Designing a nanobody against a Bacillales thioredoxin

This site on a Bacillales thioredoxin asks a binder to handle several kinds of chemistry at once. An exposed tryptophan lies beside nonpolar loops whose backbone groups need hydrogen-bond partners once water is displaced, and the neighbouring helical stretch sets acidic side chains next to a leucine. The structures and binding outcomes described here are all computed predictions, with no experimental measurements behind them.

The target sequence is: MAIVHVTDQTFETEVEKQEGTVLVDFWATWCGPCKMLSPVLDDFESEFGDQLKVAKINVDDNLQTTGNFAVMGVPTLILFQDGVAIDQVSGYRSKDQIKAWIDSQTK

The starting nanobody, numbered sequentially along its chain, is: EVQLVESGGGLVQPGGSLRLSCAASGRISGVTSMGWYRQAPGKGRELVAGIKSSGRIIGYADSVKGRFTISRDNAKNTLYLQMNSLRPEDTAVYYCAFLAHEELDDYYKLKLYWGQGTLVTVSS

The predicted pose of the binder on its target:
Amino acid sequence: MAIVHVTDQTFETEVEKQEGTVLVDFWATWCGPCKMLSPVLDDFESEFGDQLKVAKINVDDNLQTTGNFAVMGVPTLILFQDGVAIDQVSGYRSKDQIKAWIDSQTK
Amino acid sequence: EVQLVESGGGLVQPGGSLRLSCAASGRISGVTSMGWYRQAPGKGRELVAGIKSSGRIIGYADSVKGRFTISRDNAKNTLYLQMNSLRPEDTAVYYCAFLAHEELDDYYKLKLYWGQGTLVTVSS
Repeated sequence: MAIVHVTDQTFETEVEKQEGTVLVDFWATWCGPCKMLSPVLDDFESEFGDQLKVAKINVDDNLQTTGNFAVMGVPTLILFQDGVAIDQVSGYRSKDQIKAWIDSQTK
Repeated sequence: EVQLVESGGGLVQPGGSLRLSCAASGRISGVTSMGWYRQAPGKGRELVAGIKSSGRIIGYADSVKGRFTISRDNAKNTLYLQMNSLRPEDTAVYYCAFLAHEELDDYYKLKLYWGQGTLVTVSS
């Protein structure tokens, strides 16, 4: 599986209409911590992508979705379960921190 | 608190035009994107058009593409929406919004500034 780059036009199909777990990264090109998180998410997806879907969405280019979820900072990870947002965290996280957080919300 | 103020709404016949304006009451640093949204009675707030602070257009909702044009005036820090060929389904309260950011330690705080809205009614 690969990380899915979603937009306002594809967010419903790729996230809200998906069964199972979807991790969504809200990011921006000017955001240094977002750049640090990107390779962490690549590594996370390479290891756990068969258990959950990883998606990314640029907040500057996708104002509808940014507004819908009232994203208060970047980077922000929002965890979706069966199409419903169940928790979120902001700021840089390591792979182990992300895994522990997701496990706490789904297991 | 800095506020956004919309103007230019009103009653117009089908096929008519309106030009909406949005101005900030003061300076907002860190603005990266701006947009026009609308909300019809009983519906959610829909993004109509977006533009980056650089002037690059992000896009338009399919329902208004070819009829509406978003633009900005860098010198006056004003956002515009030119609405042509208006239809009854365009009736809504139109809101402008500015997305701004502030750098903090290990992340960026986002703030979406909203205007109070201006009513557009398209009716014969």

At the outset, the binder's CDR3 covers the nonpolar side. Its Y108 lies against target W30, C31 and P33, its L110 sits among target W30, V59 and the V71 to V74 loop, and their backbones hydrogen bond to those of target V74 and M72, respectively. Binder T32 and H101 also touch W30. On the helical side, binder S33, Y37, L47 and L99 surround target L63, while binder T32 and S33 hydrogen bond to target D60 and binder K52 pairs with target D61. Every mutation is in the binder, and each mutant is made from and compared with the working design, the best so far.

With S33N, H101R and Y107G, the predicted hold on the target is essentially unchanged. In CDR1, N33 keeps the hydrogen bond to the target D60 backbone but leans on D60 instead of L63, and in CDR3, R101 still meets target W30. Binder D106 gains a backbone hydrogen bond to target Y92 while framework L47 loses target L63 and Q64, so gains and losses may cancel. The starting design stays.

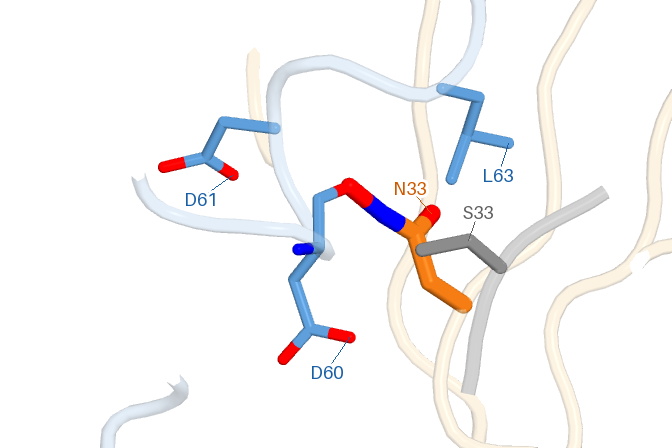
S33N is shown near target D60, D61 and L63, with the old side chain gray, the new one orange and target residues blue. In every panel, a dashed line is a polar contact in that particular model; the text counts only contacts that most of the models share.

From what the model says, Y108L with K109Y likely diminishes binding. The mutant cannot be placed reliably, so only the old contacts guide us. Binder K109 merely grazes target M72 and G73, whereas Y108 spans target W30 to P33, which makes loss of that ring the more plausible cause.

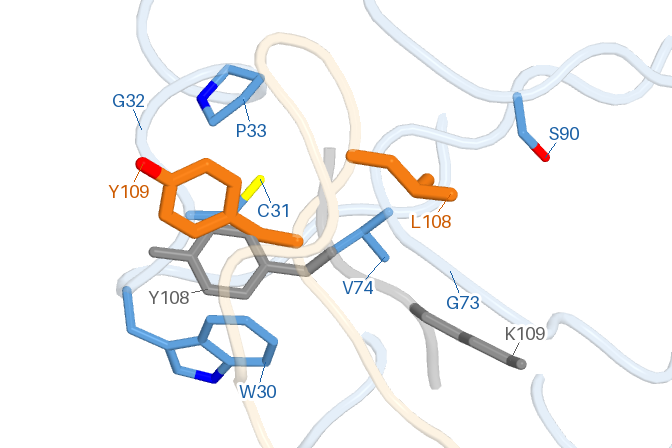
Y108L and K109Y are shown with target W30 to P33, G73 and V74.

Our model estimates that K52R with K109S boosts binding greatly. In CDR2, the lysine pairs only with target D61, while the broader guanidinium of arginine forms salt bridges with both D60 and D61. Binder S109 stays as peripheral as the lysine it replaces, and L110 loses its contact with target V74. The added salt bridge is an attractive explanation, but removing K109 could matter too. Both mutations enter the working design.

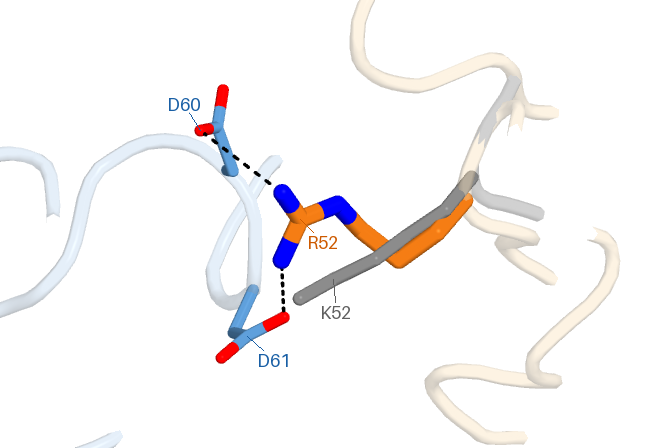
K52R is shown beside target D60 and D61.

With T32Y, R52N and D106N, the predicted hold loosens sharply, and no dependable complex emerges. Asparagine cannot supply the charge that binder R52 offers target D60 and D61, and tyrosine may be too large where T32 fits between target W30 and D60. Binder D106 only skims the target, so it is the weaker suspect.

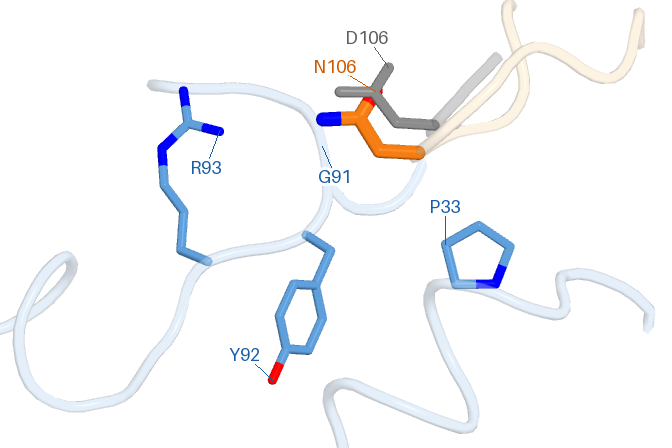
D106N is shown near target P33, G91, Y92 and R93.

The model suggests that H101R, D106G and S109L together have little effect on binding. Arginine again takes over histidine's contact with target W30, as its flat, cationic end suits an indole ring. Binder positions 106 and 109 remain at the fringe, which may explain their tolerance. None of these mutations is kept.

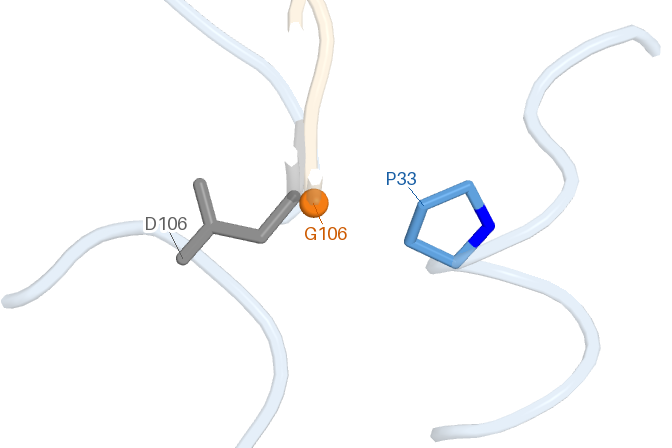
D106G is shown next to target P33.

By our model's estimate, S33Y, Y107D and Y108W diminish binding severely, leaving the binder's placement uncertain. A large ring replaces the serine tucked against target D60 and L63, a charge replaces the tyrosine resting on target G73, and a wider ring must fit beside target W30 and P33. Crowding is a reasonable guess, though no single mutation can be blamed.

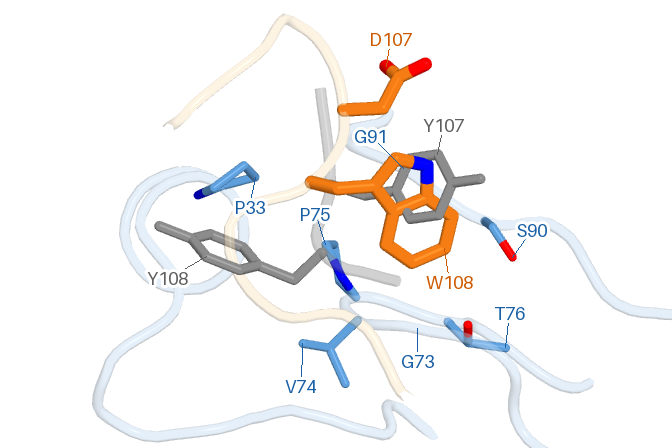
Y108W and Y107D are shown with target P33, G73, V74 and P75.

With T32Y and Y108D, the computed grip becomes much weaker, and the model settles on no clear arrangement. Both original residues touch target W30. Aspartate would put a carboxylate against a nonpolar patch, and tyrosine at binder position 32 probably forfeits threonine's hydrogen bond to target D60.

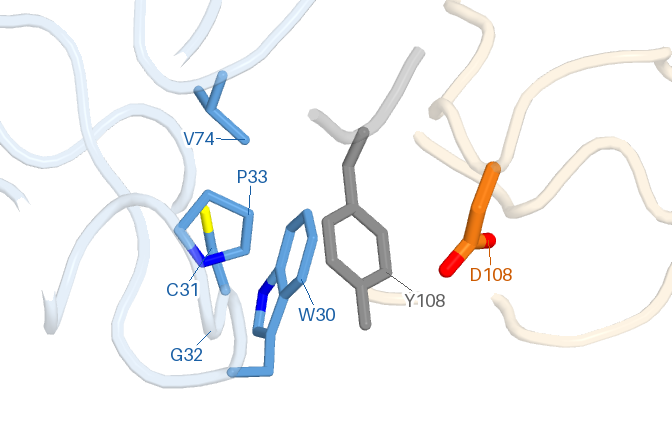
Y108D, laid onto the working design's pose, is shown with target W30 to P33 and V74.

From what the model says, M34W, H101F and Y108I likely weaken binding greatly. There is no trustworthy structure to inspect, but branched isoleucine would struggle to cover target W30, C31 and P33 as tyrosine does. The other mutations cloud that reading, since one alters a further W30 contact and the other adds bulk at a CDR1 position that hardly reaches the target.

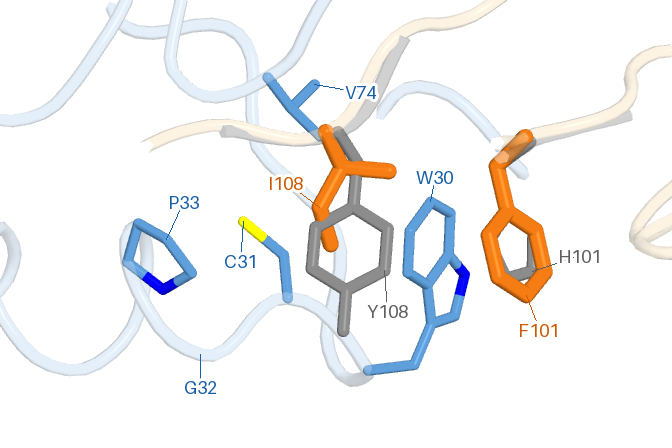
Y108I and H101F are shown with target W30 to P33 and V74.

Our model estimates that M34Y, G50Y and I58K diminish binding. In CDR2, the new Y50 reaches target D61, but K58 gives up isoleucine's contact with that residue despite its complementary charge, and binder Y34 makes no lasting contact. Framework Y37 gains contacts with target D8, L63 and Q64, while binder S33 and L47 lose L63 and L47 loses its hydrogen bond to Q64. The added bulk may shift how the framework sits on the helix.

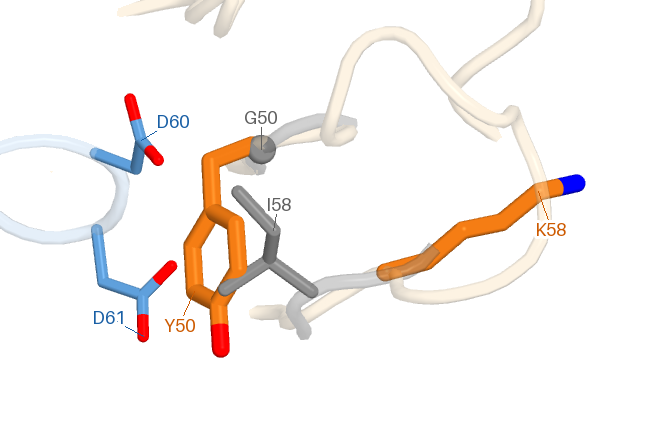
I58K and G50Y are shown near target D60 and D61, with the old binder laid onto the new pose.

With G35S and L99Y, the predicted hold loosens drastically, and the binding geometry is unresolved. In the working design, binder L99 rests against target L63 and binder G35 lies just within its reach. Both replacements are larger and more polar, so they may spoil a close nonpolar fit around that leucine.

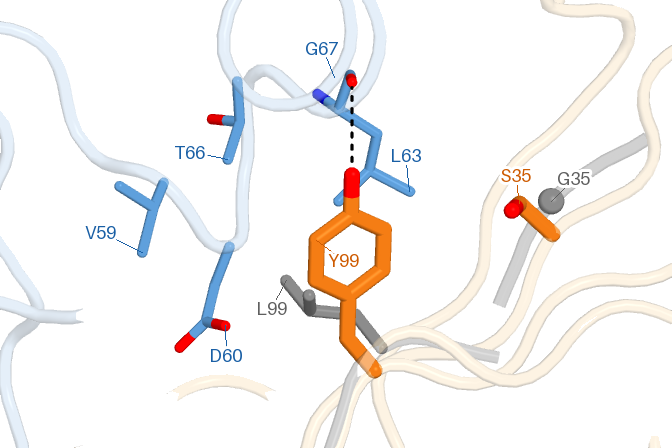
L99Y and G35S are shown with target V59, D60, L63, T66 and G67.

According to the model, S33R, I58V and D106T likely reduce binding by a wide margin, with no convincing complex. Arginine might seem a natural partner for target D60, but binder S33 bonds to that residue's backbone and sits close against target L63, probably leaving little room. Trimming binder I58 beside target D61 or changing the peripheral D106 could also contribute.

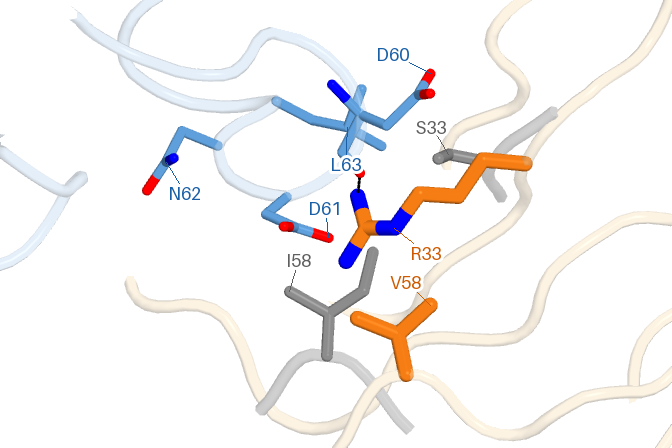
S33R and I58V are shown beside target D60 to L63.

Our model estimates that S33A, H101R and L104G boost binding. Alanine gives up serine's hydrogen bond yet still nestles against target D60 and L63. Nearby, binder Y37 gains packing with L63, and binder L99 with target V59 and D60, suggesting a closer fit. Binder R101 keeps the target W30 contact, and position 104 stays off the target, though glycine there could alter the loop. All three mutations are carried forward.

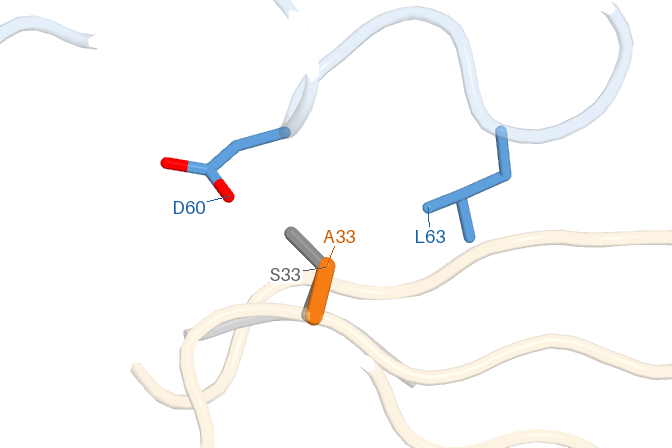
S33A is shown against target D60 and L63.

With E103P and D106G, the modelled hold tightens. Neither CDR3 residue touches the target steadily beforehand, and afterwards G106 only brushes target P33, P75, G91 and Y92. The packing just gained by binder Y37 and L99 even disappears, so contacts do not explain the result. Proline and glycine may favor the bound loop shape, or shedding negative charge may help against an acidic target. The working design takes both.

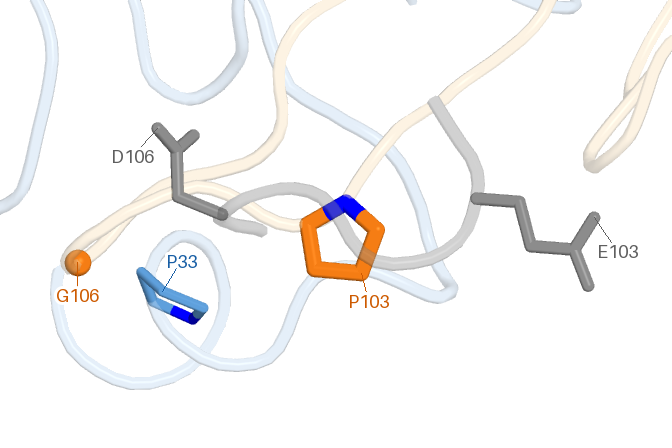
D106G and E103P are shown with target P33, with the old binder laid onto the new pose.

From what the model says, I58S, A100S and L112F likely enhance binding. Where binder L112 scarcely reaches target G67, phenylalanine lies across target L63, T66 and G67. Binder S58 still touches target D61, S100 makes no steady contact, and R52 loses its salt bridge to target D60. Better coverage of the helix by the ring is the most visible explanation, although it is not tested alone. All three are kept.

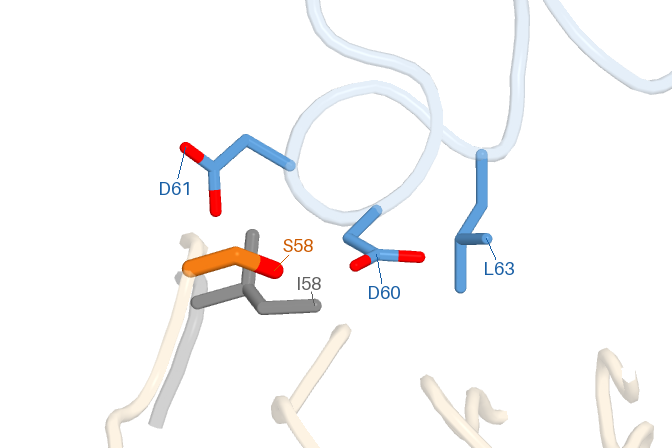
I58S is shown near target D60, D61 and L63.

The model estimates that T32N, G35W and L110V cut binding heavily, and it cannot seat the mutant with confidence. Valine shortens the side chain that reaches among target W30, V59, M72 and G73. Tryptophan adds great bulk near target L63, and asparagine may not reproduce threonine's fit to target W30 and D60. Any of these could be responsible.

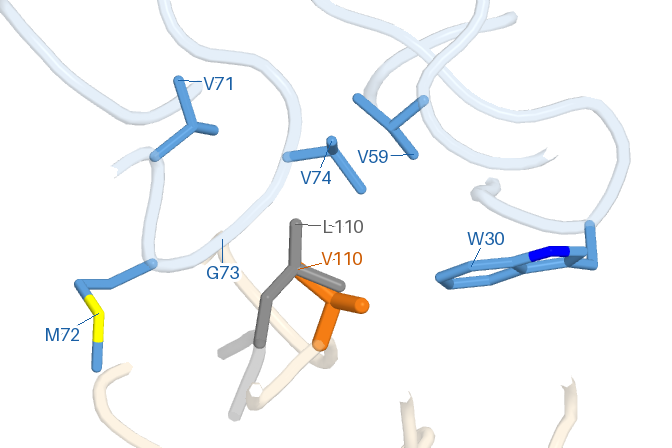
L110V is shown among target W30, V59 and V71 to V74.

With A33M, R56L and L110F, the expected hold is far looser, and the docking is again uncertain. By now binder R56 in CDR2 forms a salt bridge with target D61, which leucine cannot make. Methionine may overfill alanine's space against target D60 and L63, and a rigid phenyl ring may fit poorly in leucine's niche beside target W30.

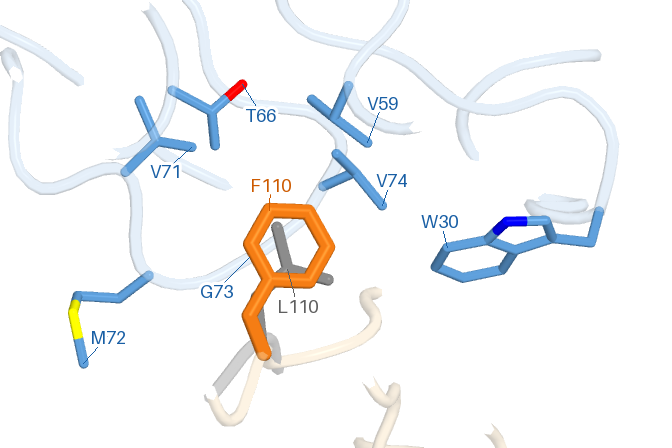
L110F is shown among target W30, V59, T66 and V71 to V74.

The model indicates that A33Y, G35M and Y108M likely diminish binding greatly, with no well-defined complex. Two very small CDR1 residues near target L63 become large, and a flexible chain replaces the ring lying on target W30 and P33. Crowding on one side and lost packing on the other would fit the earlier mutants at these positions.

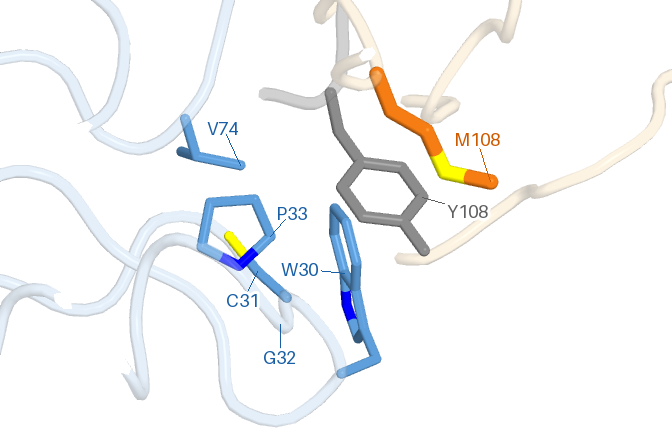
Y108M, laid onto the working design's pose, is shown with target W30 to P33 and V74.

Our model estimates that R52S with S109M leaves binding about the same, so the working design stands. Binder M109 stays at the edge of target M72 and G73, but S52 loses arginine's packing on target D60 and its salt bridge to D61. Arginine at 52 therefore appears dispensable in this background, perhaps because binder R56 also serves D61. That cautions against crediting the earlier large gain to K52R alone.

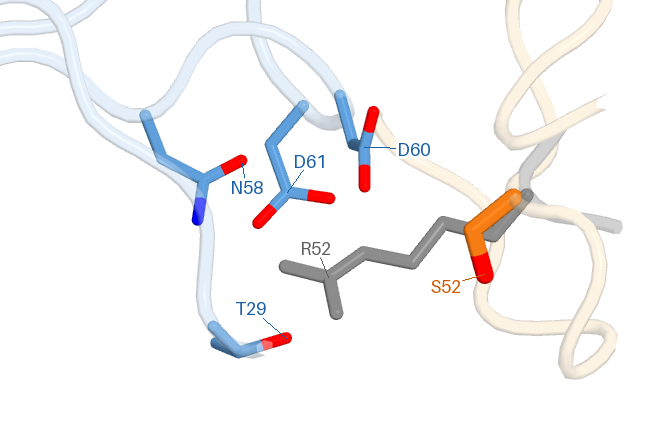
R52S is shown with target T29, N58, D60 and D61.

The best design carries S33A, K52R, I58S, A100S, H101R, E103P, L104G, D106G, K109S and L112F. It is predicted to bind far better than the start, through a confidently modelled interface.

Its sequence is: EVQLVESGGGLVQPGGSLRLSCAASGRISGVTAMGWYRQAPGKGRELVAGIRSSGRISGYADSVKGRFTISRDNAKNTLYLQMNSLRPEDTAVYYCAFLSREPGDGYYSLKFYWGQGTLVTVSS

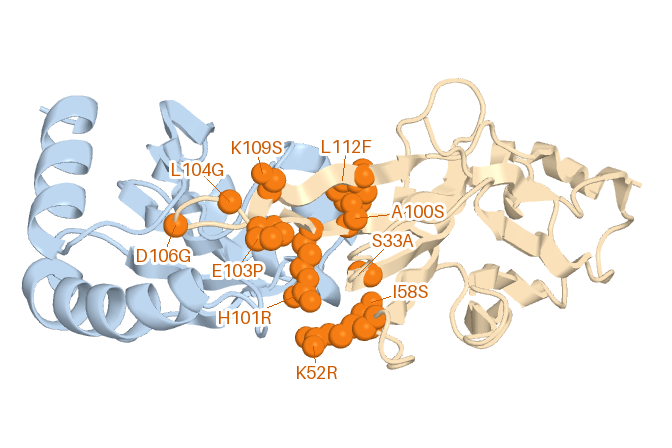
The whole final complex is shown with the target pale blue, the binder pale orange and side chains that differ from the start as orange spheres.

Since the mutations always come in groups, preferences at single positions remain inferences. On the nonpolar side, the predictions favor tyrosine at binder position 108 and leucine at 110, flanking target W30 with their backbones paired to target V74 and M72. Every mutant that replaces either fares worse. They also favor threonine at binder position 32, bridging target W30 and D60, and accept histidine or arginine at 101.

Around target L63, the predictions favor a small binder residue such as alanine at 33, glycine at 35, leucine at 99 and phenylalanine at 112, with framework Y37, R45 and L47 bonding to target L63 and Q64. A CDR2 arginine near target D61 suits the acidic patch, though it apparently need not be at 52. Binder positions 103, 104, 106 and 109 offer room to vary, and the favored designs shed charge there. The things to avoid are bulk at binder positions 32, 33, 35 and 99, reshaping 108 or 110, and adding a positive charge merely because a target aspartate is near.